# Antibody Fv variants against the SepF homolog of Cyanophora paradoxa

The surface this antibody Fv covers on the cell division protein SepF homolog from Cyanophora paradoxa is formed mainly by two helical stretches. One is rich in glutamates and tyrosines, while the other presents aliphatic side chains and an arginine.

Target sequence: MTFDYTNSFYNYDQYNNKKFDIVVLKPLKEEEIEYYLMQSLDALRINKAVVFNFEHIDYPLAQRILDSLAGATYALGGDKTCIREKLYFFVPKTVKLQAPNNETPSFF

Starting design: VH: QVQLVESGGGVVRPGRSLRLSCAASGFTFSFSHMNWVRQAPGKGLEWVAYINLLGNKKYYRDSVKGRFTISRDDSKNTLYLQMNSLRTEDTAVYYCARTRVTASEETGELIRRLVWGLGTTVTVSS VL: DIVMTQSPLSLSVTPGEPASISCRSSQSSLNEEINKYLDWYLQKPGHSPQLLIYLVSNRFSGVPDRFSGSGSGTEYTLKISRVEAEDVGVYYCMQNADPYYTFGQGTKLEIK

Modelled complex:
């Protein structure tokens, strides 16, 4: 959707409290996994959502990182959903996640 | 804060075996990729072996393939190098090294570097 | 099988003068990620190696600006614009390509 409005009517002081940030992470190598796992946890702790793309990560490692993120997300009061194979969305406690009733795919 | 402390070095005759250990602390060992690097007396650095965080991918320098085995025990935060059929050419200081990835504060580019242990000396001589 | 060849292997420099160390890969990289992962390390006497330059030309945190790196393809250079006494040690280029790490032979820098 494209907006072509001018922004002349915004009150600068009143419109800054409802931003929703999403961090998109896509490790290219196994060695980056520890770094991106920490980035995900930090993001969730400060109420940012995370899209984590495991596309370049082998299934055993991807499953281990998914289990770690899922556990941490649950402990923080957040939620997750599988968008597609190796592509997951994690949300902090401040975001209500509504996902379809479809079965999530498993890693294999 | 990060510490890597090697042990198990010593003096042995050719054809014998040694097992090196590396005790790790100050980081999450089970999410780290680990290496052994050696330095012969008066010589340069030589990468020896690599193990990924799961322990299911292991790579070796050609000169040690079939003789050396890298392994890890995440419950003990310990990296190992089993060295069999030792040769005089294996004489070196052996370093445990962690592959660490961080981001540049200026550019956000990923910095991939080795974080080194103290080293343990292996001498193979008749 | 990549071999990293450094030149010179030994360098004796008067303080304040420039120094230059070259590093050549035995193969031109067909993968841009490999070309990108060329690092320089300094091993000072009695110490573990320390990172100086990563990704060909970027100084690691705390490294003085008299150190600079350049190169592409199979040829890379580390330059020190004015050598100081604290720069003594052995300099290594390293190709830091997953899963292999390949060091050059090292260049020993000494003060005249």
């Amino acid at each position: 959707m494209t907006f072509d409005y001018t922004n002349s009517f915004y009150n600068y002081d009143q419109y800054n409290n409802k931003k929703f940030d999403i961090v998109v992470l896509k490790p290219l190598k196994e060695e980056e996994i520890e770094y991106y796992l920490m980035q995900s946890l930090d993001a969730l702790r400060i109420n940012k959502a995370v899209v984590f793309n495991f596309e370049h990560i082998d299934y055993p490692l991807a499953q281990r990182i998914l289990d770690s993120l899922a556990g941490a997300t649950y402990a923080l009061g957040g939620d997750k959903t599988c968008i597609r194979e190796k592509l997951y969305f994690f949300v902090p406690k401040t975001v209500k996640l509504q996902a379809p009733n479809n079965e999530t795919p498993s890693f294999f | 804060q990060v510490q890597l402390v090697e042990s198990g070095g010593g003096v042995v005759r050719p054809g014998r075996s040694l097992r090196l250990s590396c005790a790790a602390s100050g980081f999450t060992f089970s999410f780290s990729h680990m290496n052994w690097v050696r330095q012969a007396p008066g010589k340069g650095l030589e990468w020896v072996a690599y193990i990924n965080l799961l322990g299911n991918k292991k790579y070796y320098r050609d000169s040690v393939k079939g003789r050396f085995t890298i392994s890890r025990d995440d419950s003990k935060n310990t990296l190992y190098l089993q060295m069999n059929s030792l040769r005089t050419e294996d004489t070196a200081v052996y370093y445990c090294a962690r592959t660490r990835v961080t981001a540049s504060e200026e550019t956000g580019e990923l910095i991939r570097r080795l974080v080194w242990g103290l080293g343990t000396t292996v001498t193979v001589s008749s | 099988d990549i071999v990293m060849t450094q030149s010179p292997l030994s360098l004796s420099v008067t303080p304040g003068e420039p120094a230059s160390i070259s590093c050549r890969s035995s193969q031109s990289s067909l993968n841009e990620e490999i070309n990108k992962y060329l690092d320089w390390y300094l091993q000072k006497p009695g110490h573990s190696p320390q990172l100086l330059i990563y990704l060909v030309s970027n100084r690691f945190s705390g490294v003085p600006d008299r150190f600079s790196g350049s190169g592409s393809g199979t040829e890379y250079t580390l330059k020190i614009s004015r050598v100081e006494a604290e720069d003594v040690g052995v300099y290594y280029c390293m190709q830091n390509a997953d899963p292999y790490y390949t060091f050059g032979q090292g260049t020993k820098l000494e003060i005249k």

All structures and outcomes here come from computation, and none has been measured. Binder residues are marked VH or VL, and unmarked residues belong to the target. Numbering is sequential along each chain and follows no antibody scheme.

In the starting model, VH F31 lies against E34, L37 and I65, and VH L53 and VH L54 cover L61. VH R98 pairs with E34 and VH R112 with E31, while VL contributes around K29 and E31.

## VH Y50N+T99K+L110H

Summary for VH Y50N+T99K+L110H: a predicted improvement on the start, and the mutations are carried forward. In CDR-H3, VH K99 adds a salt bridge to E31, which threonine only rested against. VH H110 keeps leucine's contacts with E32 and Y36, gives up Y35 and hydrogen-bonds to Y36. VH N50, in CDR-H2, loses a marginal contact with E31. The new polar interactions may suit this helix, but no mutation can be credited individually.

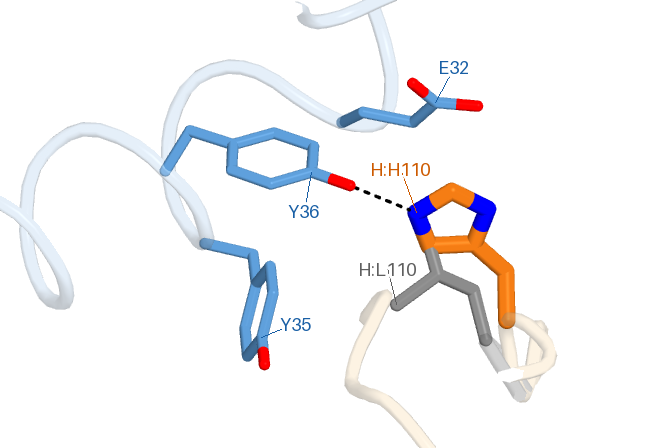
VH L110H beside E32, Y35 and Y36, with the old side chain gray, the new one orange and target residues blue. Each close-up shows one of several predicted models, with close polar atoms joined by dashes; only those that persist from model to model count as bonds in the text.

## VH S30Q+H110K and VL D98H

VH S30Q+H110K with VL D98H is expected to weaken the complex greatly, and the design is set aside. Beforehand, the VH S30 backbone bonds to R64, VH H110 bonds to Y36, and VL D98 sits near the similarly charged E31. The variant cannot be placed reliably on the target, so contacts cannot explain the loss.

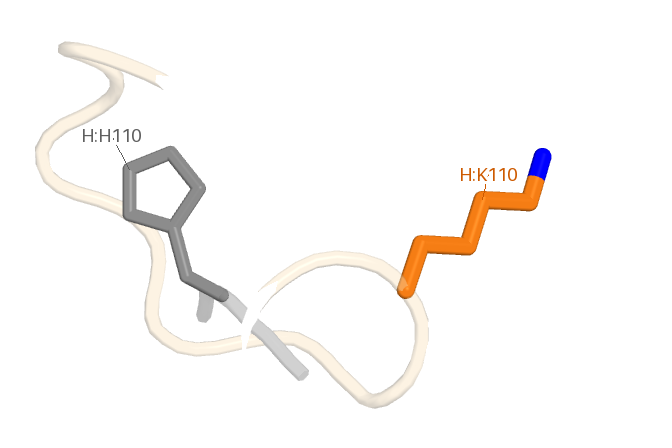
VH H110K, with the old binder overlaid on the new pose and no target residue near enough to draw.

## VH H33I+N50Y and VL Y101R

Modelling places VH H33I+N50Y with VL Y101R above the best design so far, and all three are kept. In CDR-H1, VH I33 lies against E30 and E31 as histidine did, without its hydrogen bond to the E31 backbone. Neither the restored VH Y50 nor VL R101 contacts the target steadily. Elsewhere, VH L53 gains contact with I33 of the target and a backbone bond to R64, so the benefit may be indirect.

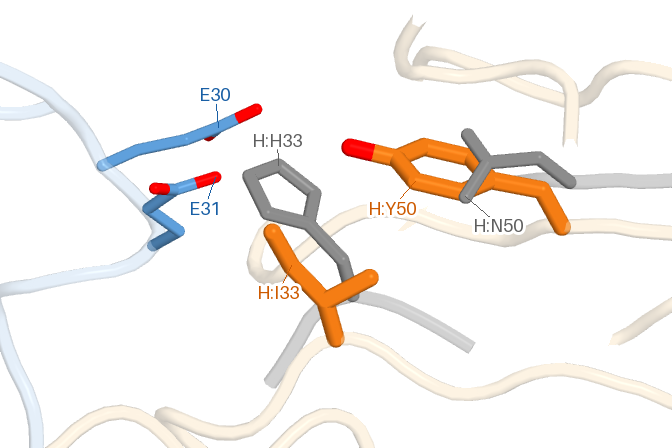
VH H33I+N50Y with E30 and E31.

## VH R112Y

Summary for VH R112Y: a predicted setback, so arginine stays. This CDR-H3 residue forms salt bridges with E31 and E32, despite lying near the positive K29. Tyrosine touches both glutamates and hydrogen-bonds to E32, but carries no charge. Since the mutation comes alone, it suggests that charge pairing here is worth more than a neutral hydrogen bond and relief from K29.

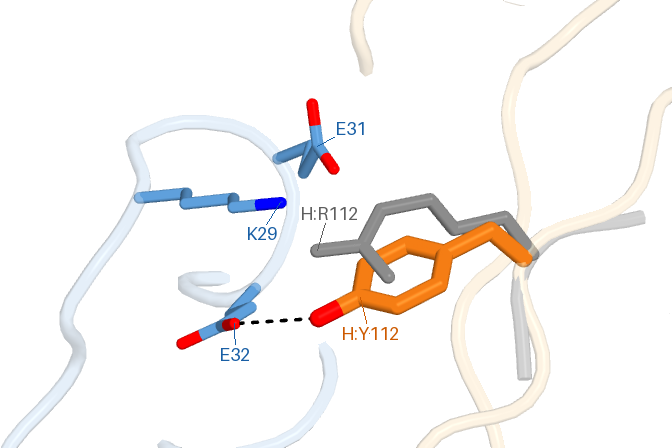
VH R112Y with K29, E31 and E32.

## VH V101F and VL D98K

VH V101F with VL D98K is expected to weaken the complex and is not kept. Phenylalanine extends valine's coverage of E31 and E32 to Y35 and Y36. VL K98, in CDR-L3, removes a negative charge near E31 but finds no steady partner. Meanwhile, VH H110 loses its hold on E32 and its bond to Y36, and VH S32 loses its bond to E34. The larger ring may disturb its neighbors, though its effect is not isolated.

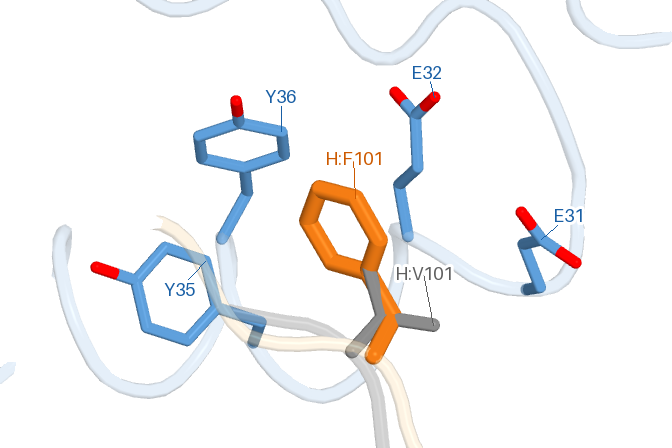
VH V101F with E31, E32, Y35 and Y36.

## VH N52K+L53S+L54D

The calculation puts VH N52K+L53S+L54D below the best design so far, and it is dropped. In CDR-H2, VH K52 makes fuller contact with E30, and VH S53 hydrogen-bonds to it. However, the leucines' contacts with target residues I33, P60 and L61 disappear, and VH D54 brings negative charge near E30 and D58. Lost nonpolar contact and added repulsion probably both contribute.

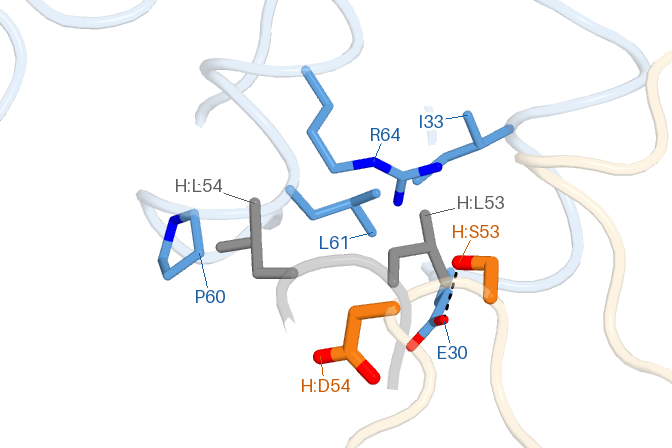
VH L53S+L54D with target residues E30, I33, P60, L61 and R64.

## VH T102S

Summary for VH T102S: a neutral change in the prediction, and threonine is retained. In CDR-H3, threonine rests against Y35, whereas serine, a methyl group smaller, only grazes it. That contact appears to contribute little.

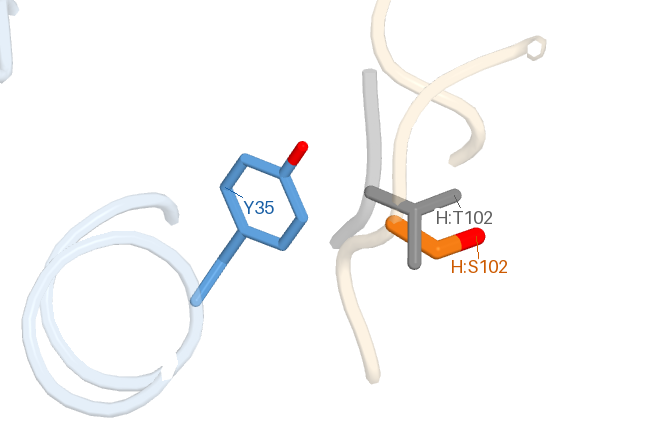
VH T102S with Y35.

## VH S32N+R98Y+R112K

VH S32N+R98Y+R112K is expected to leave the complex about as strong as before, and is not adopted. VH N32 keeps serine's hydrogen bond to E34 and adds close contact, while VH Y98 gives up the salt bridge to that glutamate. These effects may offset each other. VH K112 preserves the salt bridges with E31 and E32, consistent with positive charge being the useful feature there.

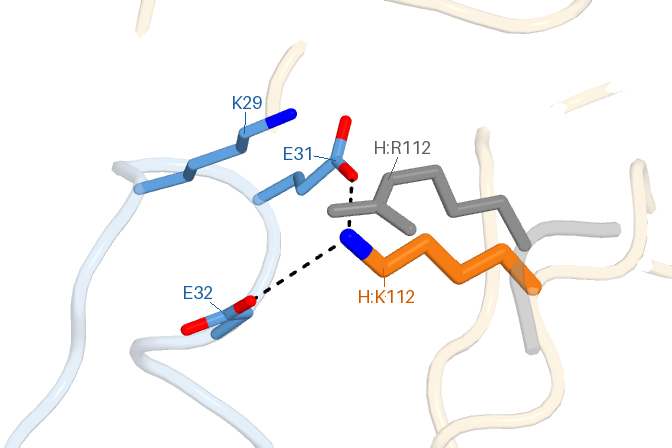
VH R112K with K29, E31 and E32.

## VH K99V and VL F60L

Modelling ranks VH K99V with VL F60L slightly above the best design so far, and both are carried forward. VH V99 loses the salt bridge to E31 and hardly reaches it, so that bridge appears dispensable. VL position 60, in CDR-L2, has no steady target contact with either side chain. The small gain may reflect adjustments elsewhere: the VH L53 backbone now bonds to E30, and VH V101 reaches Y35.

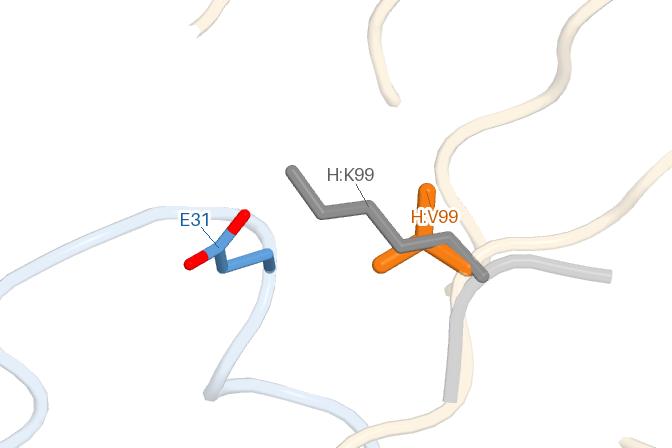
VH K99V with E31.

## VH L53I

Summary for VH L53I: a predicted improvement, which is kept. Isoleucine retains contact with target residues E30, I33 and L61 and the backbone bond to E30, but loses the backbone bond to R64. VH L54 now lies against R64, while hydrogen bonds from VH S32 and VH N52 disappear. The gain belongs to this mutation, yet the contacts do not clearly explain it. Branching closer to the backbone may fit this nonpolar patch better.

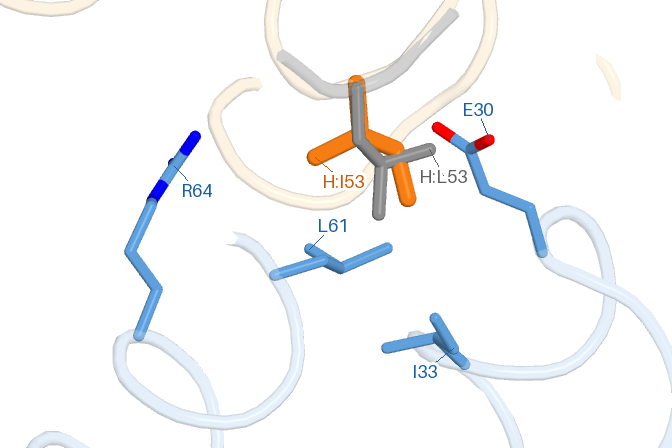
VH L53I with target residues E30, I33, L61 and R64.

## VH T28S+I33A+H110L

VH T28S+I33A+H110L is expected to make little difference to the complex and is not carried forward. In CDR-H1, VH S28 stays against E34 and adds a backbone bond, while VH A33 withdraws from E31 and only brushes E30. VH L110 exchanges histidine's hydrogen bonds to E32 and Y36 for contact with Y35. Gains elsewhere, including a bond from VH Y50 to E30, may balance the losses.

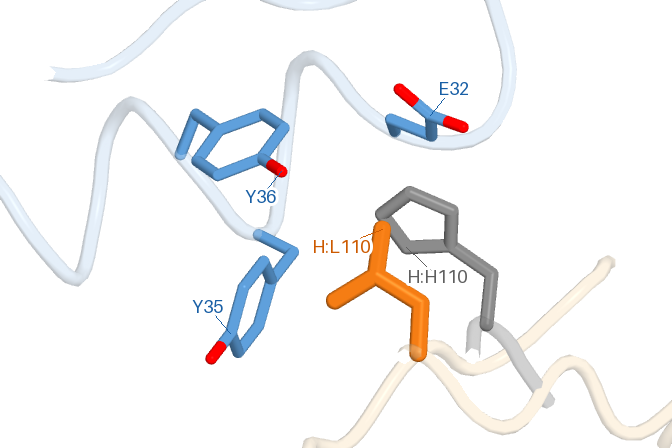
VH H110L with E32, Y35 and Y36.

## VH F31S+R98I+R112H

The prediction for VH F31S+R98I+R112H falls below the best design so far, and it is set aside. In CDR-H1, VH F31 spans both helices, touching E34, L37, L61, R64, I65 and S68, whereas serine only skims E34 and R64. VH I98 loses the salt bridge to E34. VH H112 loses the one to E31, although it hydrogen-bonds to E32. The binder also shifts on the target. Removing the ring and the charges plausibly costs binding strength in the model, but their shares cannot be separated.

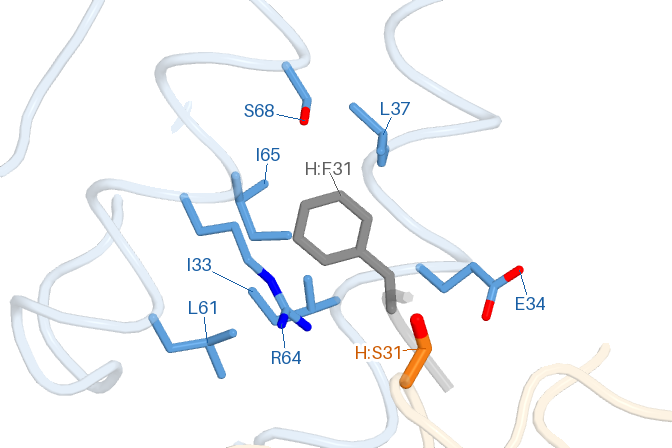
VH F31S with target residues I33, E34, L37, L61, R64, I65 and S68.

## VH T28N+H110L

Summary for VH T28N+H110L: no appreciable predicted change, so neither is adopted. VH N28 keeps contact with E34 and adds a backbone bond. VH L110 again trades hydrogen bonds for contact with Y35. Leucine has now returned in two neutral designs, which cautions against crediting histidine alone for the first design's gain.

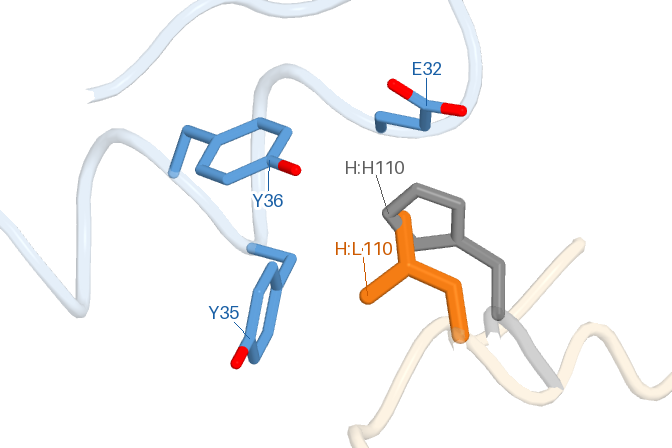
VH H110L alongside E32, Y35 and Y36.

## VH F27Y+I53N

VH F27Y+I53N is expected to weaken the complex greatly and is dropped. VH Y27 makes fuller contact with E34 than phenylalanine did. VH N53 forms a backbone bond to R64, but loses isoleucine's contacts with target residues E30, I33 and L61. New polar interactions elsewhere do not compensate. Uncovering the nonpolar patch is the likelier cause, as in the design carrying VH S53, though VH Y27 may contribute.

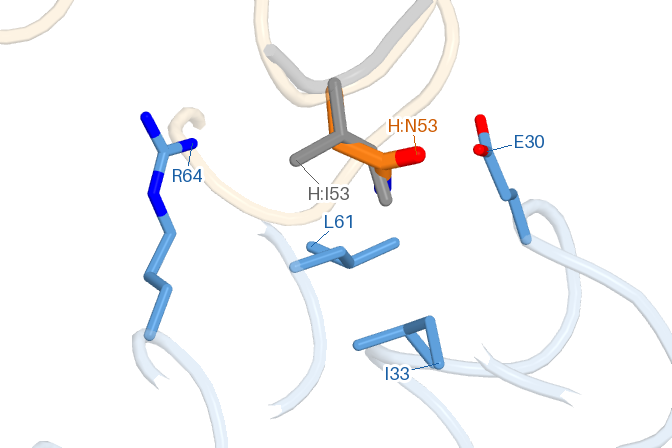
VH I53N with target residues E30, I33, L61 and R64.

## VH I53W+V101M

Modelling puts VH I53W+V101M far below the best design so far, and it is not kept. Beforehand, VH I53 sits against target residues E30, I33 and L61, and VH V101 against E31, E32 and Y35. The variant has no dependable modelled arrangement, so its contacts are unknown. Both replacements are larger, making crowding a possible but unconfirmed cause.

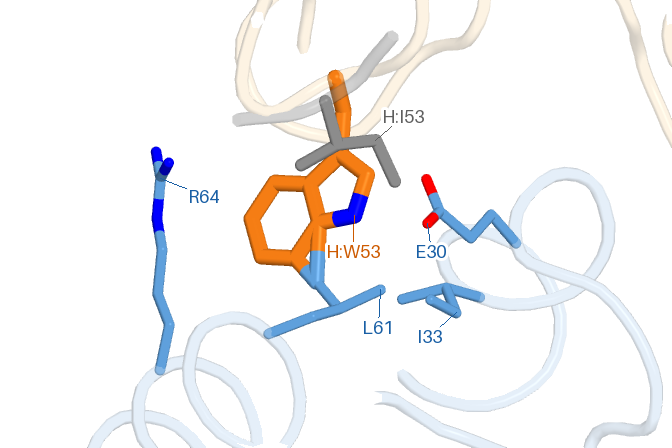
VH I53W with target residues E30, I33, L61 and R64.

## VH H33I+L53I+T99V+L110H and VL F60L+Y101R

The best design overall is the one completed by VH L53I. It carries these six net mutations and is predicted to be far better than the start, with a confidently modelled interface.

Final design: VH: QVQLVESGGGVVRPGRSLRLSCAASGFTFSFSIMNWVRQAPGKGLEWVAYINILGNKKYYRDSVKGRFTISRDDSKNTLYLQMNSLRTEDTAVYYCARVRVTASEETGEHIRRLVWGLGTTVTVSS VL: DIVMTQSPLSLSVTPGEPASISCRSSQSSLNEEINKYLDWYLQKPGHSPQLLIYLVSNRLSGVPDRFSGSGSGTEYTLKISRVEAEDVGVYYCMQNADPYRTFGQGTKLEIK

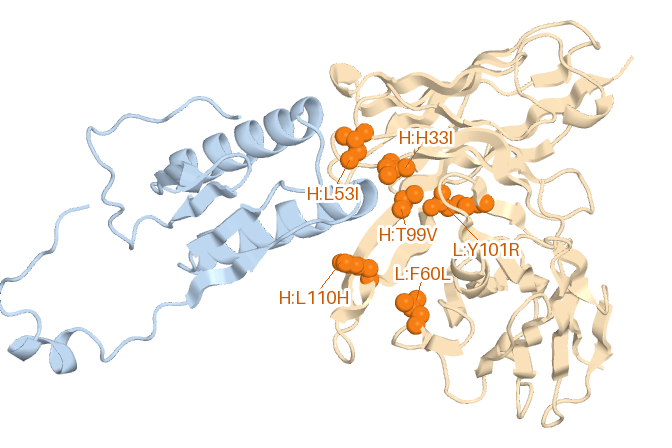
The whole final complex, with the target pale blue, the binder pale orange and side chains that differ from the start as orange spheres.

## What the target wants from a binder

The predictions favor a VH-led interface with a nonpolar center: an aromatic VH F31 across both helices, VH I53 against the target's I33 and L61, and VH L54 over P60, L61 and R64. The clearest evidence is at VH position 53, where isoleucine outranks leucine in isolation.

Around that center, they favor a positive side chain at VH position 112 facing E31, and a compact VH V101. VH R98 pairs with E34, although it appears replaceable in some combinations, and the framework residue VH D74 makes an untested salt bridge with R64. VH positions 28 and 102 tolerate small polar alternatives, and VH position 110 accepts histidine or leucine.

The predictions disfavor replacing the charge at VH position 112 with tyrosine. With less certainty, because the mutations come in groups, they also argue against polar or very bulky residues at VH position 53, an acid at VH position 54, larger side chains at VH position 101, and removing the VH F31 ring.